Student: A tryptophan sits on a helix in the middle of this site, on a nucleotidyltransferase domain-containing protein. Our minibinder has 71 residues.

The target is: MTRDIQPLLRKIVEILVTEYQPERIILFGSRAYGESDRTSDIDLLILKETDKSFPKRWAEVCELTAEIVGTIPFSPLVITPAELEKRCAKGDQFFEEILTRGKVLYARRG

The starting binder is: SLEEEIKDILREIIEEAEKSNNPQLMRQVLKLPKEILNPDFQQKLKSPEDYKVVIDVLRKYLKRIKELNKQ

Folding the sequences together gives this model.
Amino acid sequence: MTRDIQPLLRKIVEILVTEYQPERIILFGSRAYGESDRTSDIDLLILKETDKSFPKRWAEVCELTAEIVGTIPFSPLVITPAELEKRCAKGDQFFEEILTRGKVLYARRG
Amino acid sequence: SLEEEIKDILREIIEEAEKSNNPQLMRQVLKLPKEILNPDFQQKLKSPEDYKVVIDVLRKYLKRIKELNKQ
Repeated sequence: MTRDIQPLLRKIVEILVTEYQPERIILFGSRAYGESDRTSDIDLLILKETDKSFPKRWAEVCELTAEIVGTIPFSPLVITPAELEKRCAKGDQFFEEILTRGKVLYARRG
Repeated sequence: SLEEEIKDILREIIEEAEKSNNPQLMRQVLKLPKEILNPDFQQKLKSPEDYKVVIDVLRKYLKRIKELNKQ
């Protein structure tokens, strides 16, 4: 039960797509790379066009998902397309790893 | 201060998790200070409203742990 988080991830994606409407959701970190256990974080990169500050983006996603996530550590990283482009232009290895090894859970058409 | 309130809530979360005698829950909650007290995260808190949104998230998390401990 605790090793299979796919139903949980599906519900998280459904809520975010419905209520937040991000451009893309990418699972990264130990759960994406096959190294996780039941206490591992859920690490999501959420690409969202927004003018809100980082803490407001973070809090909004946390609130939308709180009831289904429970006590599992959930670390949403919410960035804009412009912020992601800037990091990739600098050769940021953290974001390069996410884009190459991460599992795309959702991508908006267009 | 709002910064001290964040630290106080994080302490309460850890103390509540300790009551459960559940090592897995304890490992989960100890990740919260690492995320929130991280300088990169802290630098993004620009206004009192930013601190209040973080405080609200943490208080809801503490409530969930307290509910788990009552089961």

How do they meet?

Tutor: That tryptophan is target Trp58. Binder Ile36, Phe41, Val54 and Val57 pack against it, while the binder's second and fourth helices also reach the target loop around Thr71. All structures and binding effects here are computed, not measured, so they may be mistaken. Each variant is compared with the baseline, the best design so far.

Student: What happens with p.Glu35Pro, p.Lys44Leu and p.Asp50Tyr together?

Tutor: The variant ranks lower. In the baseline, Glu35 hydrogen-bonds to target Trp58 and Ser75, Lys44 lies against target Phe54, and Asp50 hydrogen-bonds to target Ser53. The variant has no reliable pose, so its contacts are unknown. Proline may disturb the second helix, but no edit can be blamed alone.

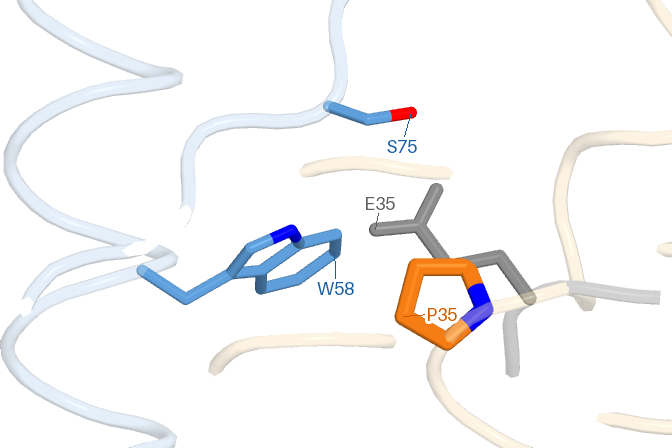
The p.Glu35Pro edit, overlaid on the baseline pose near target Trp58 and Ser75, with the old side chain gray, the new one orange and target residues blue. The close-ups each come from a single predicted structure, whose polar contacts are dashed; the discussion ignores those that don't recur across predictions.

Student: And p.Leu25Phe with p.Tyr61Asn and p.Leu68Met?

Tutor: Predicted affinity falls. All three original residues meet target Thr71: Leu25 packs against it, Tyr61 also hydrogen-bonds to its backbone, and Leu68 grazes it. Reshaping them together may spoil that fit, though the new placement is uncertain.

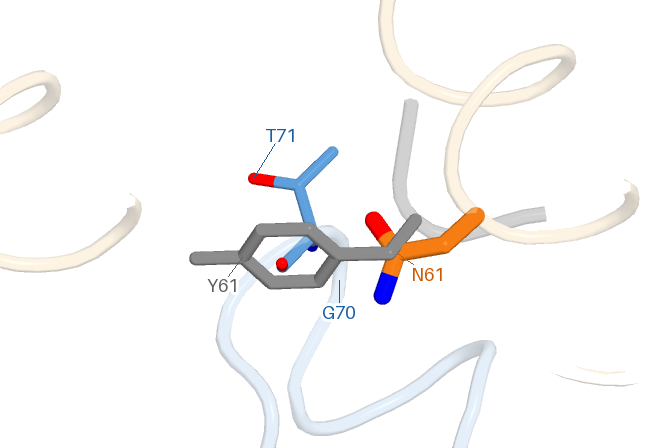
The p.Tyr61Asn edit beside target Gly70 and Thr71.

Student: What about p.Lys7Tyr, in the first helix?

Tutor: It is disfavored by the calculation. Lys7 has no lasting contact with the target, yet the variant cannot be placed with confidence. The contacts don't explain this.

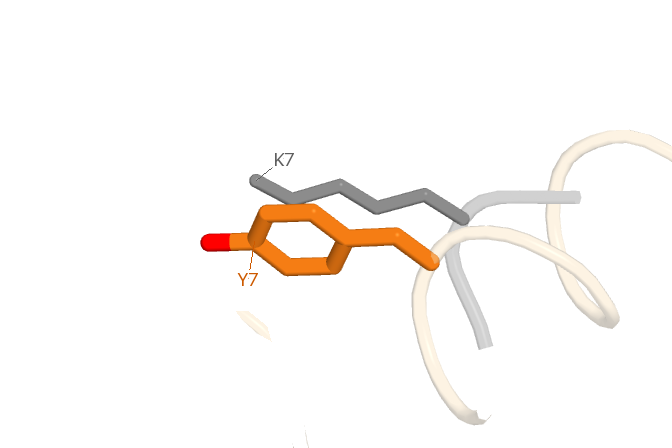
The p.Lys7Tyr edit, with no target residue close enough to draw.

Student: Suppose we combine p.Gln28Asn, p.Lys44Ile and p.Arg64Tyr.

Tutor: That is expected to be a weaker binder. Gln28, Lys44 and Arg64 rest on target Pro73, Phe54 and Gly70, respectively. Shorter or stiffer replacements might reach those surfaces poorly, but the pose is unresolved and the effects are inseparable.

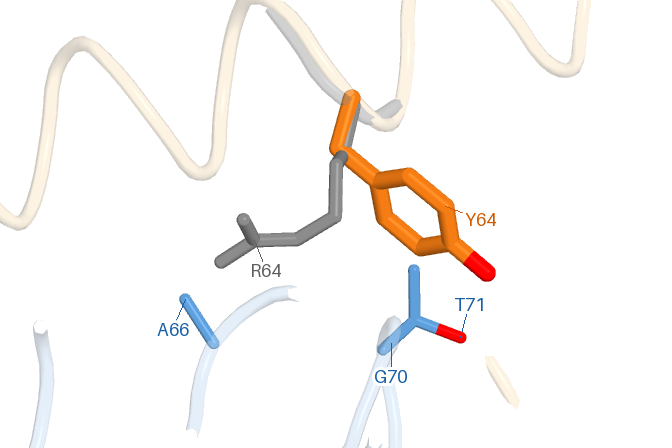
The p.Arg64Tyr edit, overlaid on the baseline pose near target Ala66, Gly70 and Thr71.

Student: How does p.Arg64Asn fare alone?

Tutor: It ranks lower. Arginine reaches from the fourth helix to target Gly70, where the lack of a side chain leaves backbone accessible. Asparagine may be too short, although no dependable pose shows where it goes.

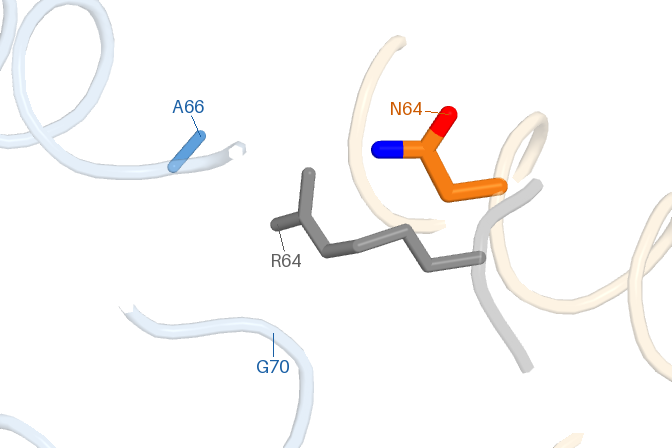
The p.Arg64Asn edit near target Ala66 and Gly70.

Student: What does p.Tyr61Ser do, on the same helix?

Tutor: It is predicted to be harmless, ranking about level with the baseline, which stays. Serine gives up both the packing on target Thr71 and the hydrogen bond to its backbone. Those contacts appear dispensable in this design.

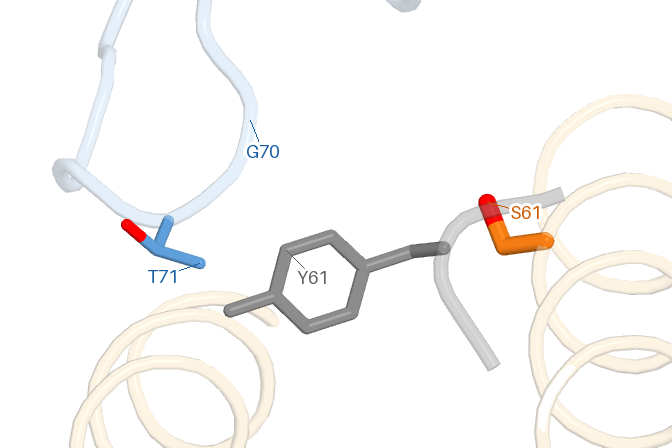
The p.Tyr61Ser edit beside target Gly70 and Thr71.

Student: And p.Arg64Met?

Tutor: Predicted affinity drops, and the pose is uncertain. Methionine is long and flexible, so length alone seems insufficient to replace arginine against target Gly70. Taken with asparagine, this suggests a need for both reach and a charged, hydrogen-bonding tip.

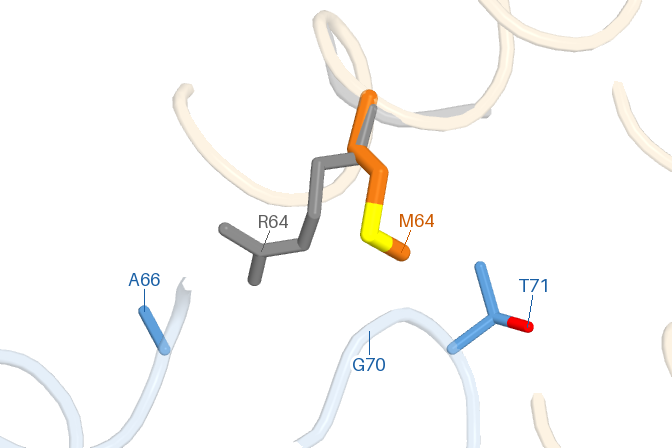
The p.Arg64Met edit, overlaid on the baseline pose near target Ala66, Gly70 and Thr71.

Student: How about p.Asp56Trp?

Tutor: The calculation disfavors it. Binder Asp56 sits near target Glu63, and tryptophan would remove that pairing of like charges. But no convincing pose emerges. Perhaps a bulky ring suits this polar spot even less.

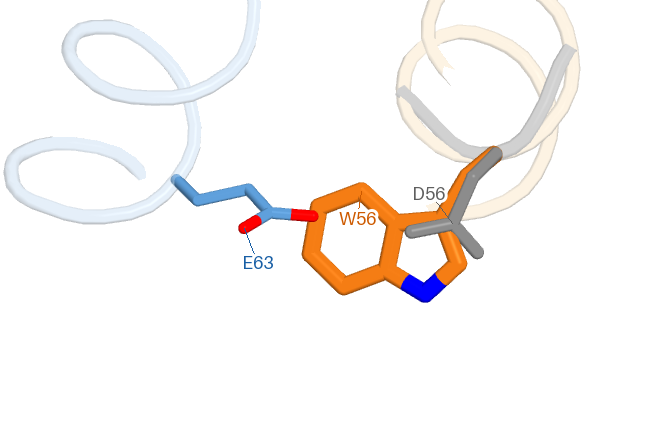
The p.Asp56Trp edit, overlaid on the baseline pose near target Glu63.

Student: What comes of p.Leu25Lys, in the second helix?

Tutor: It is predicted to be harmful. Leucine offers a nonpolar surface to target Thr71, and a charged side chain plausibly fits worse there. The variant's own contacts can't be established.

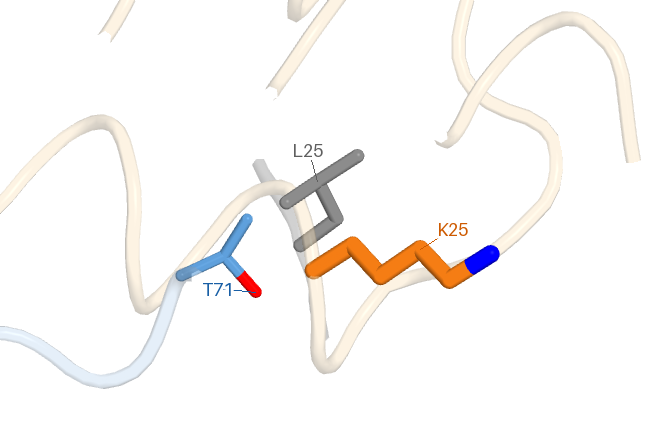
The p.Leu25Lys edit, overlaid on the baseline pose near target Thr71.

Student: And p.Asp50Ser, early in the fourth helix?

Tutor: We expect a weaker binder. Aspartate hydrogen-bonds to target Ser53 and packs against Pro55. Serine can hydrogen-bond too, but may lack the reach or charge needed. Without a trustworthy pose, that remains an inference.

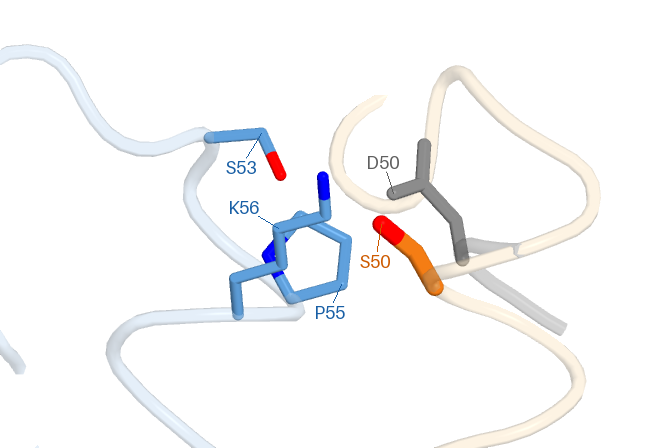
The p.Asp50Ser edit, overlaid on the baseline pose near target Ser53, Pro55 and Lys56.

Student: What about p.Leu32Val?

Tutor: This variant ranks higher and becomes the baseline. Neither leucine nor valine at this second-helix position keeps contact with the target, so direct contacts offer no explanation. The smaller side chain might alter how the binder's helices settle.

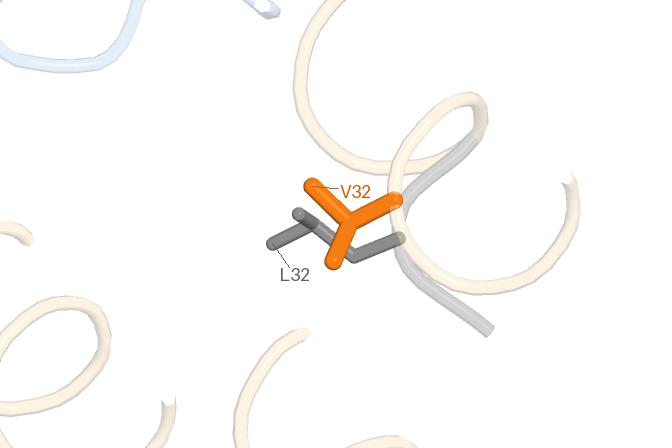
The p.Leu32Val edit, with no target residue within drawing range.

Student: On that baseline, what do p.Gln28Leu, p.Glu35Phe and p.Lys44Asp do?

Tutor: Predicted affinity falls sharply, with no secure placement. In this baseline, Gln28 hydrogen-bonds to target Thr71 and Glu35 to target Trp58, bonds that leucine and phenylalanine side chains cannot make. Aspartate also offers less carbon surface than lysine to target Phe54. Any of these could contribute.

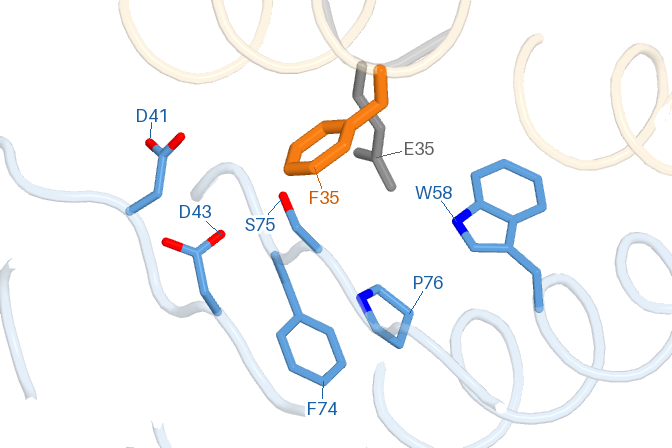
The p.Glu35Phe edit, overlaid on the baseline pose near target Asp41, Asp43, Trp58, Phe74, Ser75 and Pro76.

Student: And p.Gln28Arg by itself?

Tutor: Predicted affinity is essentially unchanged, so Gln28 stays. Arginine loses the hydrogen bond to target Thr71, keeps the packing on Pro73 and adds Thr39 and Ile72. Binder Gln24 also comes to rest on target Arg38. The gains and the loss may cancel.

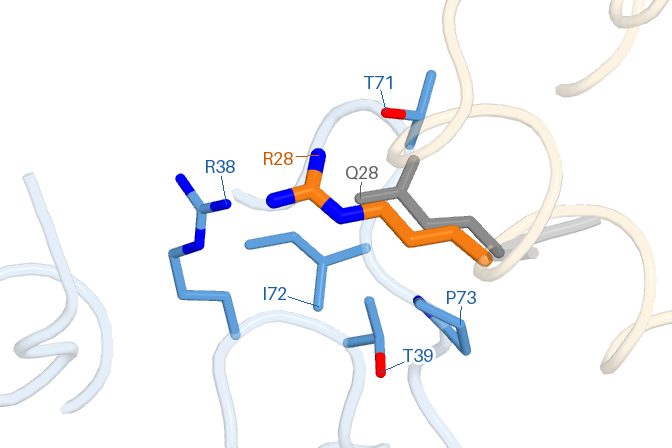
The p.Gln28Arg edit among target Arg38, Thr39, Thr71, Ile72 and Pro73.

Student: How do p.Gln24Glu, p.Lys44Tyr and p.Tyr61Thr fare together?

Tutor: They rank far lower, and the binder's position is unclear. In the baseline, Gln24 only brushes target Thr39, Lys44 lies on target Phe54, and Tyr61 holds target Thr71. Every variant so far that replaces Lys44 ranks lower, but each carries other edits, so it is only a suspect.

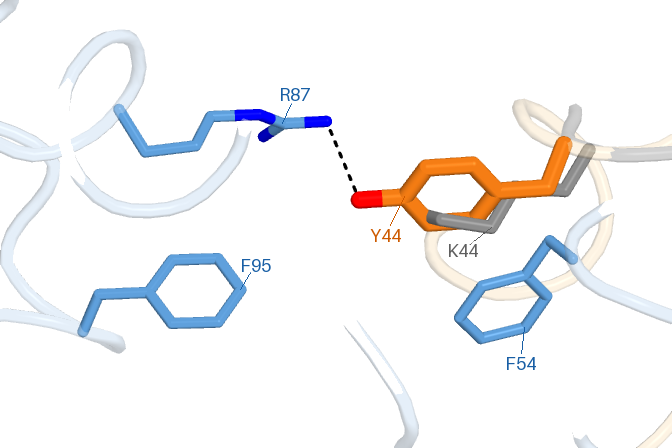
The p.Lys44Tyr edit near target Phe54, Arg87 and Phe95.

Student: What does p.Glu35Gln do?

Tutor: It is expected to give a stronger binder, and it joins Val32 in the baseline. Glutamine keeps glutamate's hydrogen bond to target Trp58 and its packing on Ser75, and adds a hydrogen bond to the backbone of target Phe74. An amide can donate as well as accept, which probably suits this spot between a tryptophan and a strand.

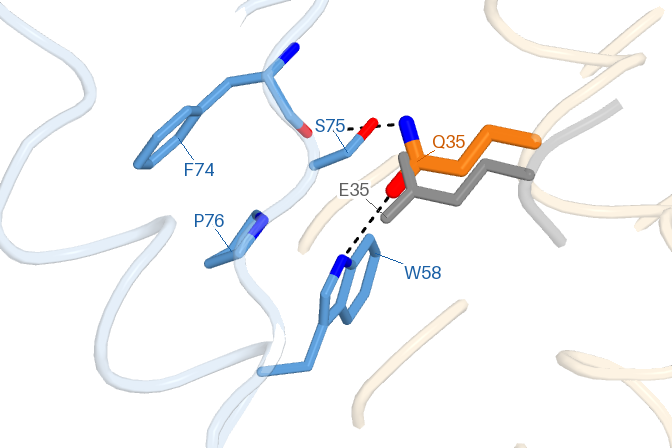
The p.Glu35Gln edit among target Trp58, Phe74, Ser75 and Pro76.

Student: And p.Ile65Tyr, in the fourth helix?

Tutor: The calculation strongly disfavors it. Isoleucine hardly reaches target Thr71, whereas tyrosine packs against it, as binder Leu68 now does. Binder Lys31 also gains packing on target Asp41. Meanwhile Tyr61 loses both its contacts with Thr71, suggesting that the new ring displaces it. Serine at 61 gives up those contacts harmlessly in the starting design, so their loss alone may not explain the drop.

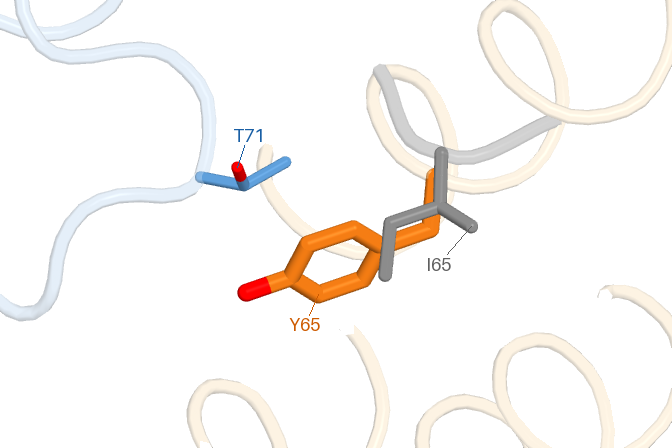
The p.Ile65Tyr edit beside target Thr71.

Student: What about p.Gln24Glu with p.Asp40Glu and p.Glu49Asp?

Tutor: Predicted affinity rises, and all three are carried forward. Gln24 only skims target Arg38 and Thr39, but Glu24 forms a salt bridge with Arg38. Position 40 has no stable target contact either way, and shortening Glu49 reduces its salt bridge with target Lys56 to a glancing touch. The new charge pair is a plausible cause, but no variant isolates it, and Glu24 also appears in an earlier combination that ranks far lower.

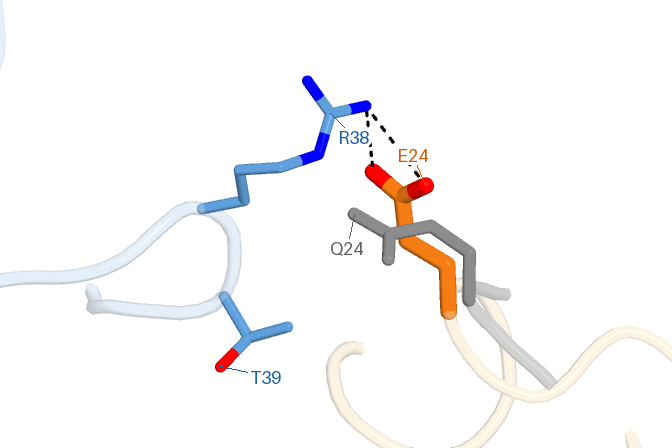
The p.Gln24Glu edit beside target Arg38 and Thr39.

Student: Which design is best overall?

Tutor: That one. It carries p.Gln24Glu, p.Leu32Val, p.Glu35Gln, p.Asp40Glu and p.Glu49Asp, ranks far higher than the start, and has a confidently predicted interface.

Its sequence is: SLEEEIKDILREIIEEAEKSNNPELMRQVLKVPKQILNPEFQQKLKSPDDYKVVIDVLRKYLKRIKELNKQ

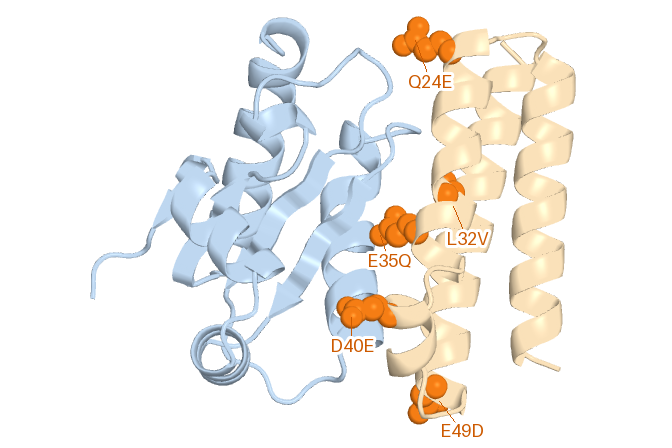
The final complex, with the target pale blue, the binder pale orange and side chains that differ from the start as orange spheres.

Student: So what does this target want from a binder?

Tutor: The predictions favor a nonpolar core, with binder Ile36, Phe41, Val54 and Val57 around target Trp58, and Leu45 and Val53 on target Pro55. Beside it, they favor glutamine at 35, bonding to Trp58 and the Phe74 backbone. The target's loop suits Leu25 against Thr71, Arg64 against Gly70, and glutamine or arginine at 28 against Pro73.

Around the edge, the best design pairs binder Glu24 with target Arg38, Asp50 with target Ser53 and Lys56, and Lys60 with target Glu63. Of these, only Asp50 is tested alone, and it is preferred to serine. Valine is favored at 32 despite making no steady contact, while position 61 tolerates serine.

The predictions argue against lysine at 25, asparagine or methionine at 64, tryptophan at 56, and tyrosine at 7 or, especially, 65. More tentatively, they favor keeping Lys44 against target Phe54.